The site on this target, a PD-(D/E)XK nuclease superfamily protein from Micromonospora, posed a problem of mixed chemistry. Its helices, strands and loops placed acidic and basic side chains among hydrophobic ones, so a binder had to cover nonpolar surface while compensating polar groups for the water it displaced. The binder was a 120-residue nanobody (VHH), whose three variable loops, CDR1 to CDR3, extend from a conserved framework.

Target sequence: MVTALAVLSHPQVASKADERLLEALLLAGLRCIPGLADALFRCGPDVAFDLGQRGRQADIVGTRAGQIVIECEVKIRSRLNSQQDDDTQLDKYASHAPAEAQLFLLTTQAHHAKLSAYLAHVRSLDRWSLLWLPDVYTAIEKSAGRIAPGDGSAERLACALARLR

Starting nanobody: QVQLQESGGGLVQAGGSLRLSCAASGRTDGIYDMAWFRQTPGKEREFVAAIIFKQDVALYADSVKGRLTISRGNAKNTVSLQMNVLKPDDTAVYYCAARVWEGRRLVRYWGQGTQVTVSS

Predicted structure:
């Protein structure tokens, strides 16, 4: 479980990962690896993570006491589309998110030219914080001793991650 | 708390250059980014440029790309905005801004603004 998510987060591998698979593995990690959410989002304990509602929310949503406190969008390939005439996807998510929610954009190359061009069109840019996928790798290493044995969730995640190779 | 001090505004002829500077002081350990915004009378404040400290990434609004450059200054927690080939449309009050991690919150701070006037 921990090893496969760390491999997908590794700089030499991450740009090749299936974005949907990475989203699923990240969600599983956020649920199963103690401390990972706080290391990535500075959110503290007691945040429940789920997939976001398509067309309305970012890829991953975190709630505390029934309130959305985190949305995280995963962009790791050349699917960074520039849409000069329309609201960007990030602007739509920001418009629906609660004002106090923290919004994160998880990507593999913060200085990649496509990312910079995409972000230039985001009117809500100051609502968004960048996360680098290699930072996920680092956070997993720091949290590695906190996986609860016997939970079953770690084993299920390890099984899912093993199907990557 | 974080305080932001702008400098370098003024009057300049079209086609000229100007360099703005901003220094952050106070509790600056958690600075995520520093940015420039600008505002003309009757319009909303507009994003100009930002630099994200951890990744050392500069971002620009389309309207200023290629003419304005944000960079880290020589002094710690300082950013500069180099403004080249200035146009009358660049006339505005320019505000320095910073986002700072304070515990679990990302908090926005603003400077007082500095006037830039570009004459024909």
């Amino acid at each position: 479980m921990v090893t496969a998510l760390a491999v997908l987060s590794h700089p030499q591998v991450a740009s090749k990962a299936d974005e949907r698979l990475l989203e699923a593995l990240l969600l599983a990690g956020l649920r199963c690896i103690p401390g990972l959410a706080d290391a990535l989002f500075r959110c503290g304990p007691d945040v429940a993570f789920d997939l976001g509602q398509r067309g309305r929310q970012a890829d991953i949503v975190g709630t505390r006491a029934g309130q959305i406190v985190i949305e995280c969008e995963v962009k790791i390939r050349s699917r960074l589309n520039s849409q000069q005439d329309d609201d960007t996807q990030l602007d739509k998510y920001a418009s629906h998110a609660p004002a106090e929610a923290q919004l994160f954009l998880l990507t593999t190359q913060a200085h990649h030219a496509k990312l910079s061009a995409y972000l230039a069109h985001v009117r809500s840019l100051d609502r968004w914080s960048l996360l680098w996928l290699p930072d996920v790798y680092t956070a997993i290493e720091k949290s590695a001793g906190r996986i609860a044995p016997g939970d079953g969730s770690a084993e299920r995640l390890a099984c899912a991650l093993a199907r990557l190779r | 708390q974080v305080q932001l001090q702008e400098s370098g505004g003024g009057l300049v002829q079209a086609g000229g250059s100007l360099r703005l500077s901003c220094a952050a002081s106070g509790r600056t350990d958690g600075i995520y980014d520093m940015a420039w915004f600008r505002q003309t009378p009757g319009k909303e404040r507009e994003f100009v440029a930002a630099i994200i400290f951890k990744q050392d990434v500069a971002l620009y609004a389309d309207s200023v790309k290629g003419r304005l450059t944000i960079s880290r200054g020589n002094a710690k927690n300082t950013v500069s905005l180099q403004m080249n080939v200035l146009k009358p449309d660049d006339t505005a009050v320019y505000y320095c801004a910073a986002r700072v991690w304070e515990g679990r919150r990302l908090v926005r701070y603003w400077g007082q603004g500095t006037q830039v006037t570009v004459s024909s």

All structures and effects on binding described here were computed, and none has been tested experimentally. At each step, a script introduced mutations into the current lead, the best design up to that point. Numbering is sequential along each chain and follows no antibody scheme, and residues belong to the nanobody unless assigned to the target.

## Step 1: K54R+Q55R

For K54R+Q55R, the model predicted improved binding to the target. In CDR2, K54 had formed a salt bridge with target D135, and R54 preserved it. R55 still lay against target W132, as Q55 had, and also paired with D135. Arginine's flat, charged end suits an aromatic ring beside a carboxylate, which may explain the gain, although neither mutation was tested alone. Elsewhere, R104 lost its packing against target R42. The variant became the current lead.

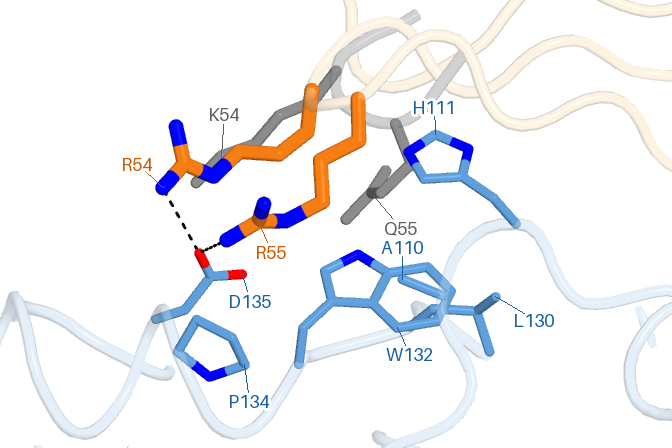
K54R+Q55R is shown near target W132 and D135, with old side chains in gray, new ones in orange and target residues in blue. The close-ups each come from a single predicted structure, whose polar contacts are dashed; the description keeps to bonds found in a majority of the models.

## Step 2: Y32G+G103F

The Y32G+G103F variant had much weaker predicted binding than the current lead and was discarded. Y32 in CDR1 had rested on target S129 and hydrogen-bonded to the backbone of target L130, while G103 in CDR3 had only grazed target R42. The variant could not be placed reliably, so removal of the tyrosine and crowding by the phenylalanine both remained possible causes.

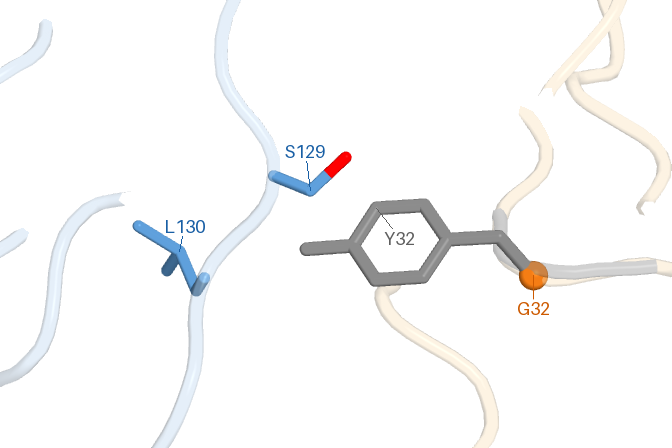
Y32G is shown with target S129 and L130, the variant superimposed on the earlier design's pose.

## Step 3: A58I+L106F

In the model, A58I+L106F appeared to leave the nanobody far worse at binding, and the pair was dropped. A58 in CDR2 had made marginal contact with target S116, as had L106 in CDR3 with target Q102 and S129. The larger side chains may not have fitted, but no dependable complex emerged to show this.

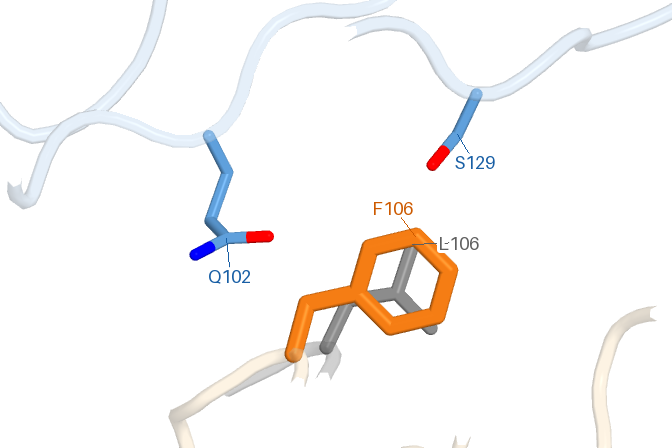
L106F is shown beside target Q102 and S129, overlaid on the earlier design's pose.

## Step 4: G30D+R104Y

With G30D+R104Y included, the nanobody was expected to outbind the current lead. G30 in CDR1 had lacked a stable partner, whereas D30 formed a salt bridge with target R42. In CDR3, R104 had contacted target C43 and G44 and hydrogen-bonded to the C43 backbone, but its charge lay close to target R64. Y104 gave up that bond and covered the target loop from R42 to P45. Both mutations plausibly suited this basic patch, one by adding attraction and the other by relieving repulsion. Both were carried forward.

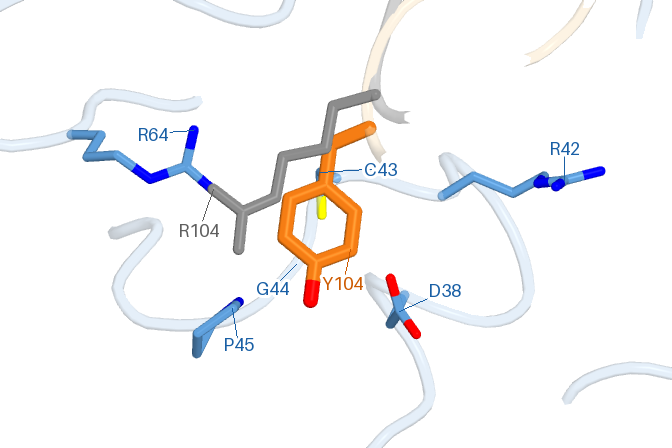
R104Y is shown with target R42, C43, G44, P45 and R64.

## Step 5: Y32F+G103N

Model output for Y32F+G103N indicated severely impaired binding, and the current lead stood. F32 stayed against target S129 but, lacking a hydroxyl, lost the hydrogen bond to the target L130 backbone. N103 found no lasting partner where glycine had brushed target R42. New contacts from R99, W101 and L106 to target S129, F41 and Q102, respectively, did not compensate. The missing hydroxyl was a likely cause, although the loss of glycine's flexibility could also have contributed.

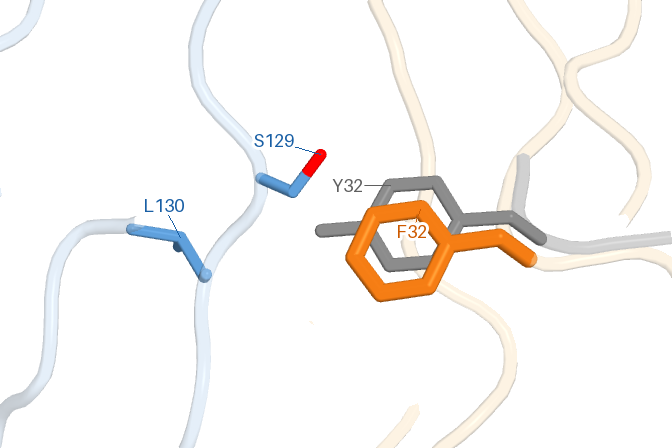
Y32F is shown next to target S129 and L130.

## Step 6: D30G+L59Y

Computed binding for D30G+L59Y was far weaker than that of the current lead, so neither mutation was kept. D30G removed the carboxylate that had paired with target R42. L59Y put a larger, more polar ring where the CDR2 leucine had nestled against target L119 and L125. The resulting pose was too uncertain to separate these effects.

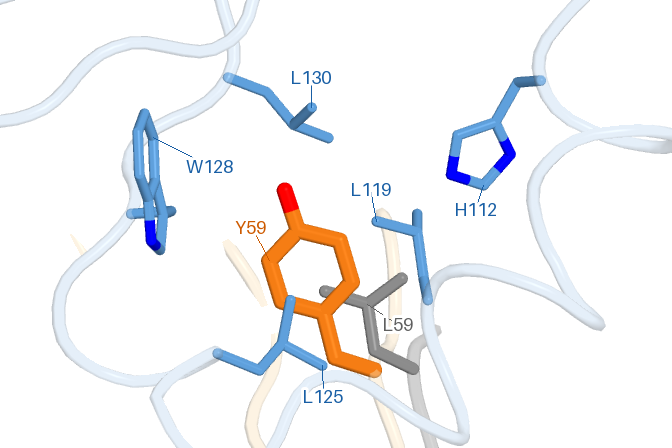
L59Y is shown among target L119, L125 and L130.

## Step 7: D30G+Y32F

D30G+Y32F appeared to make the modeled nanobody a much poorer binder and was rejected. These CDR1 mutations removed the charge that had engaged target R42 and the hydroxyl thought to bond to the target L130 backbone. No trustworthy pose was obtained, so the value of those polar contacts could only be inferred.

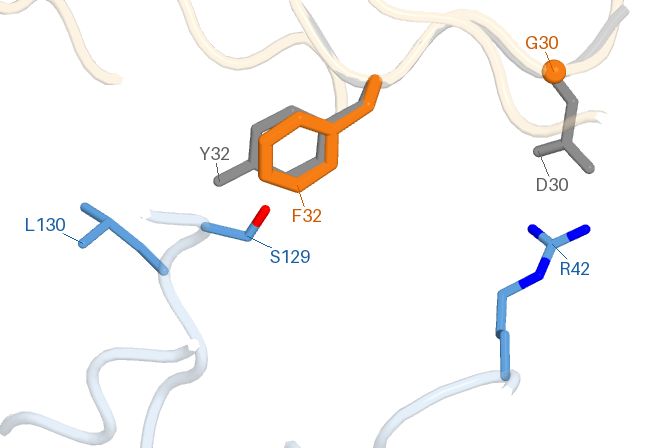
D30G+Y32F is shown with target R42, S129 and L130, superimposed on the earlier design's pose.

## Step 8: Y32K+L59F

Carrying Y32K+L59F, the nanobody was predicted to fall far short of the current lead, which was retained. A flexible cation replaced the tyrosine at target S129 and L130, and a rigid ring replaced the leucine at target L119 and L125. Either could have spoiled the fit, but the model did not settle on a binding arrangement.

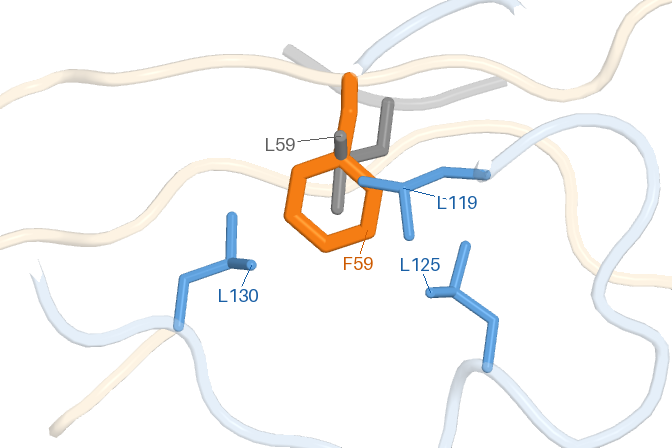
L59F is shown with target L119, L125 and L130.

## Step 9: I52V+L106Q

The model returned improved binding for I52V+L106Q. Where L106 had only skimmed target Q102 and S129, Q106 hydrogen-bonded to S129, and R99 gained a bond to the same serine. In CDR2, V52 gave up the isoleucine's packing on target L130 and W132, keeping only a light touch on W132. An amide was probably the better match for the polar patch around S129, though the two contributions were not isolated. This variant became the current lead.

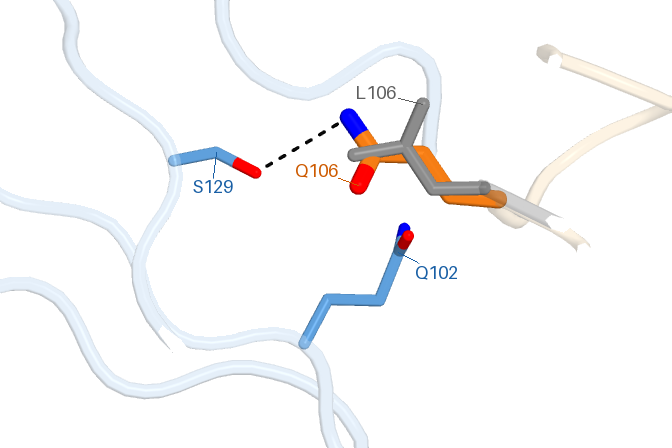
L106Q is shown beside target Q102 and S129.

## Step 10: L59Q+R99N

The L59Q+R99N variant was computed to bind much more weakly than the current lead and was set aside. L59 had by then been lying against target L125 and L130, while R99 in CDR3 had hydrogen-bonded to target S129 and the backbone of target D126 and W128. No reliable pose was found. Glutamine may have been too polar for the leucine patch, and asparagine too short to replace arginine.

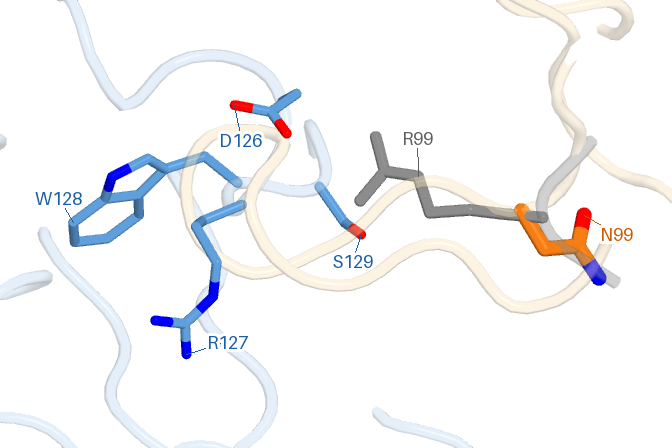
R99N is shown with target D126 through S129, overlaid on the earlier design's pose.

## Step 11: R54V+R55T

In the model, R54V+R55T left the nanobody far worse at binding, so the arginines stayed. Both had lain against target W132 and paired with target D135, whereas neither V54 nor T55 held a persistent contact. R99 also lost its bond to target S129. Contacts gained by L59 with target L119 and by D62 with target H121 apparently could not make up for these losses.

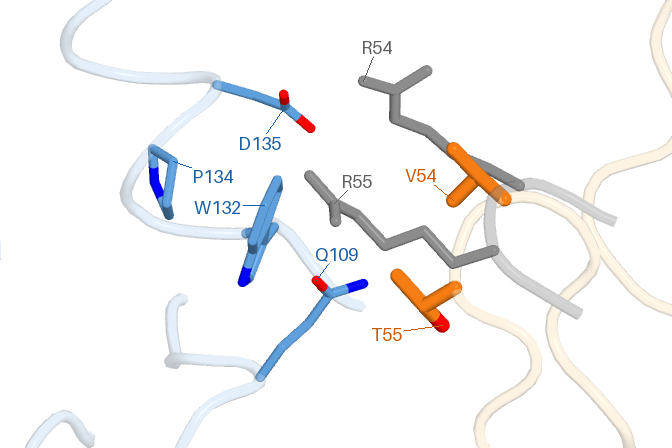
R54V+R55T is shown near target W132, P134 and D135.

## Step 12: R55Q+Y104E

With R55Q+Y104E, the nanobody was expected to underperform the current lead by a wide margin, and the pair was discarded. Q55 reduced the salt bridge with target D135 to a hydrogen bond and no longer covered target W132. E104 left target C43, G44 and P45 for packing and a backbone hydrogen bond with target Q102. The nanobody shifted and R99 lost its bond to target S129, suggesting disruption beyond the mutated sites.

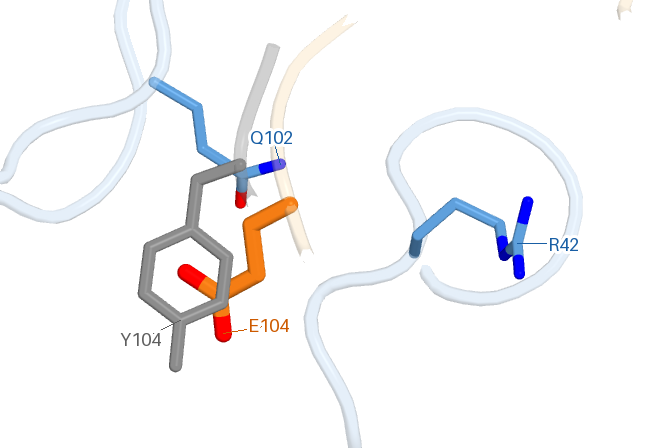
Y104E is shown with target R42 and Q102, the old binder superimposed on the new pose.

## Step 13: Y32L+R99Y

The prediction for Y32L+R99Y was greatly impaired binding, and the current lead was unchanged. Both original side chains had bonded to the target backbone, Y32 at L130 and R99 at D126 and W128. Leucine has no polar side-chain group, and tyrosine cannot reproduce arginine's array of donors. Without a credible pose, this explanation remained tentative.

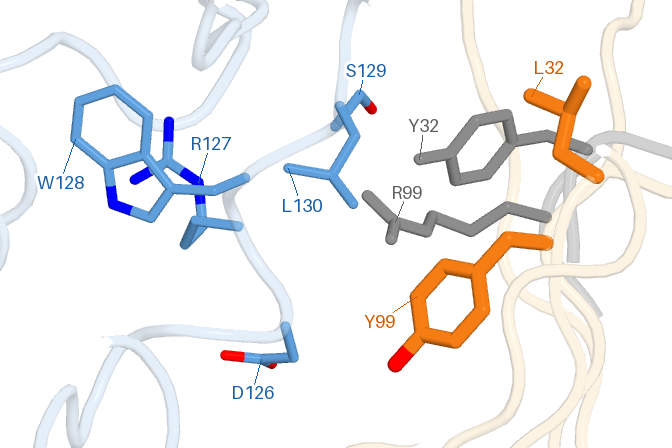
Y32L+R99Y is shown along target D126 through L130.

## Step 14: R55E+W101Y

Modeled binding of R55E+W101Y was much weaker than that of the current lead, and the variant was dropped. E55 left target W132 and D135 for target A113, consistent with repulsion between carboxylates. In CDR3, W101 had rested on target R42 and F104, whereas Y101 met target W132 in a displaced complex. V57 also lost contact with W132. Either mutation could have driven the rearrangement.

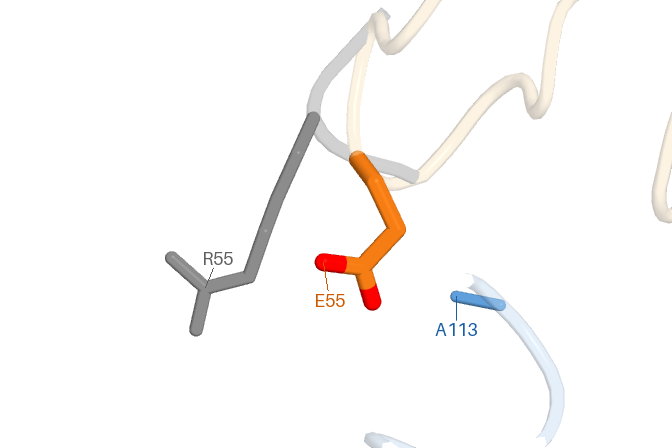
R55E is shown near target A113, the old binder overlaid on the new pose.

## Step 15: Y32N+Y104G

Y32N+Y104G appeared in the model to weaken binding sharply and was not adopted. N32 scarcely reached target S129 and lost the bond to the target L130 backbone. G104 made a backbone hydrogen bond to target Q102 but had no ring to cover target C43, G44 and P45. R99 again lost its bond to target S129. The smaller residues probably left too much of the site uncovered.

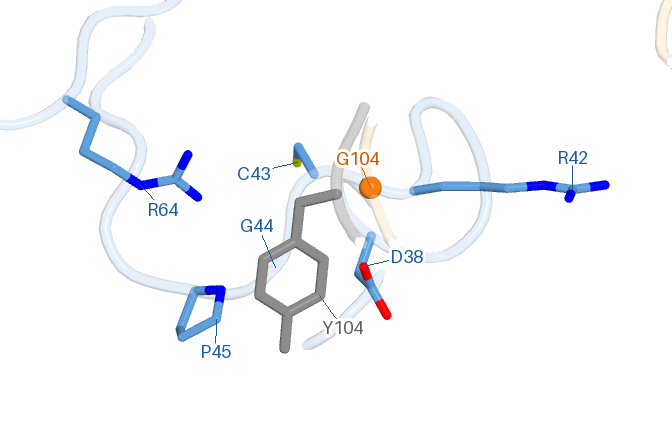
Y104G is shown with the target loop from R42 to P45.

## Step 16: Y32L+R55L

A nanobody bearing Y32L+R55L was predicted to trail far behind the current lead and was rejected. L32 kept neither of the tyrosine's contacts with target S129 and L130. L55 packed against target A110, L130 and W132 and made a backbone hydrogen bond to target H111, but could not pair with target D135. Q106 gained a bond to target Q102, while V57 lost its contact with target W132 and R99 its bond to target D126. The added packing seemed a poor substitute for the lost polar interactions.

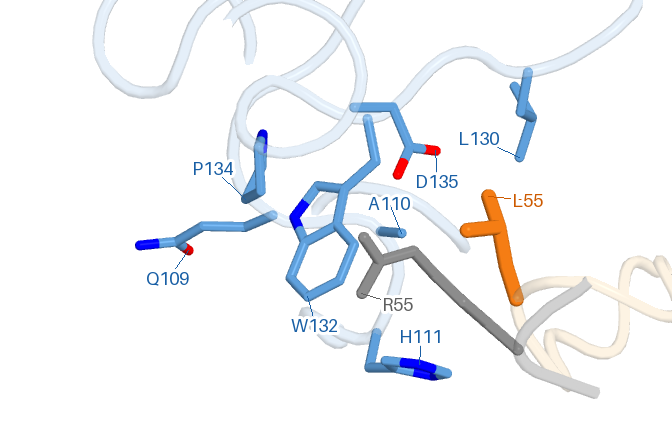
R55L is shown among target A110, H111, L130, W132 and D135.

## Step 17: V52D+L59G

For V52D+L59G, the model indicated heavily impaired binding, and the current lead was kept. D52, like valine, only grazed target W132, while G59 lost the leucine's contacts with target L125 and L130. The missing hydrophobic packing was a plausible cause, possibly compounded by an unpaired charge near nonpolar surface.

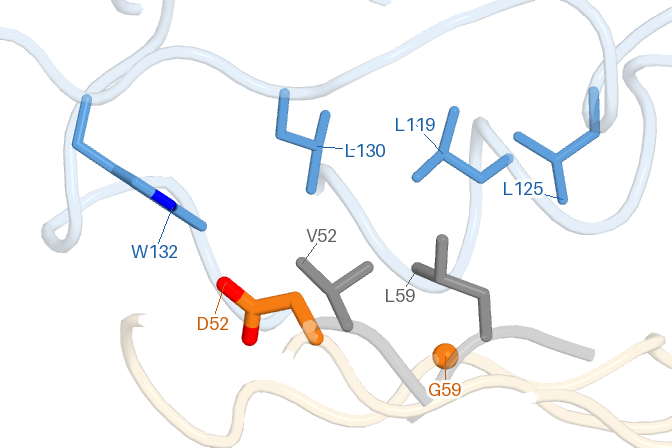
V52D+L59G is shown with target L119, L125, L130 and W132.

## The resulting design and the target's preferences

The best design was that of step 9, which carried G30D+I52V+K54R+Q55R+R104Y+L106Q. It was predicted to bind far better than the starting nanobody, and its interface was modeled with confidence.

Final nanobody: QVQLQESGGGLVQAGGSLRLSCAASGRTDDIYDMAWFRQTPGKEREFVAAIVFRRDVALYADSVKGRLTISRGNAKNTVSLQMNVLKPDDTAVYYCAARVWEGYRQVRYWGQGTQVTVSS

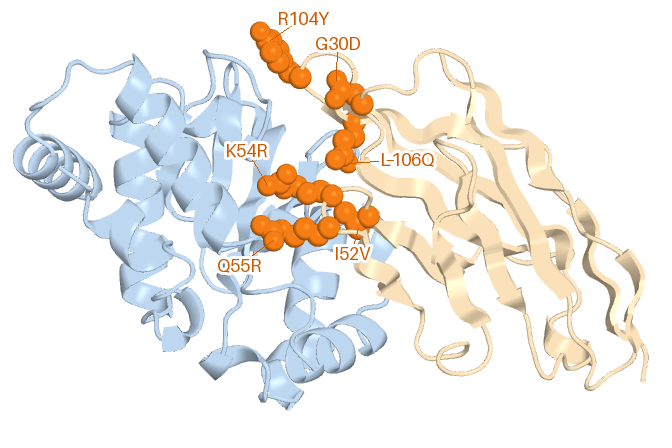
The final complex is shown with the target in pale blue, the nanobody in pale orange and the side chains that differ from the start as orange spheres.

Because mutations came in pairs, preferences at single positions remained inferences. Along the target segment from D126 to L130, the predictions favored side chains able to hydrogen-bond: tyrosine at 32 and arginine at 99 for the backbone, supported by R108, and glutamine at 106 for target S129. They also favored complementary charges, with arginines at 54 and 55 facing target W132 and D135, and aspartate at 30 facing target R42. The preferred packing came from tyrosine at 104 on the target's C43 to P45 loop, tryptophan at 101 on target R42 and F104, and leucine at 59 on target L125 and L130. V57 and the framework residues F37, F47 and D62 added contacts but were never varied.

The predictions argued against replacing Y32, even with phenylalanine, removing the charges at 30, 54, 55 or 99, or exchanging L59 for an aromatic residue, a polar one or glycine. Variants with added bulk at 58 or 103, phenylalanine at 106, tyrosine at 101, glycine at 104, or an acid at 52, 55 or 104 also fared poorly. Overall, the models favored a binder that satisfied the target's exposed backbone, matched each charged patch and kept a well-fitting aliphatic side chain against its leucines.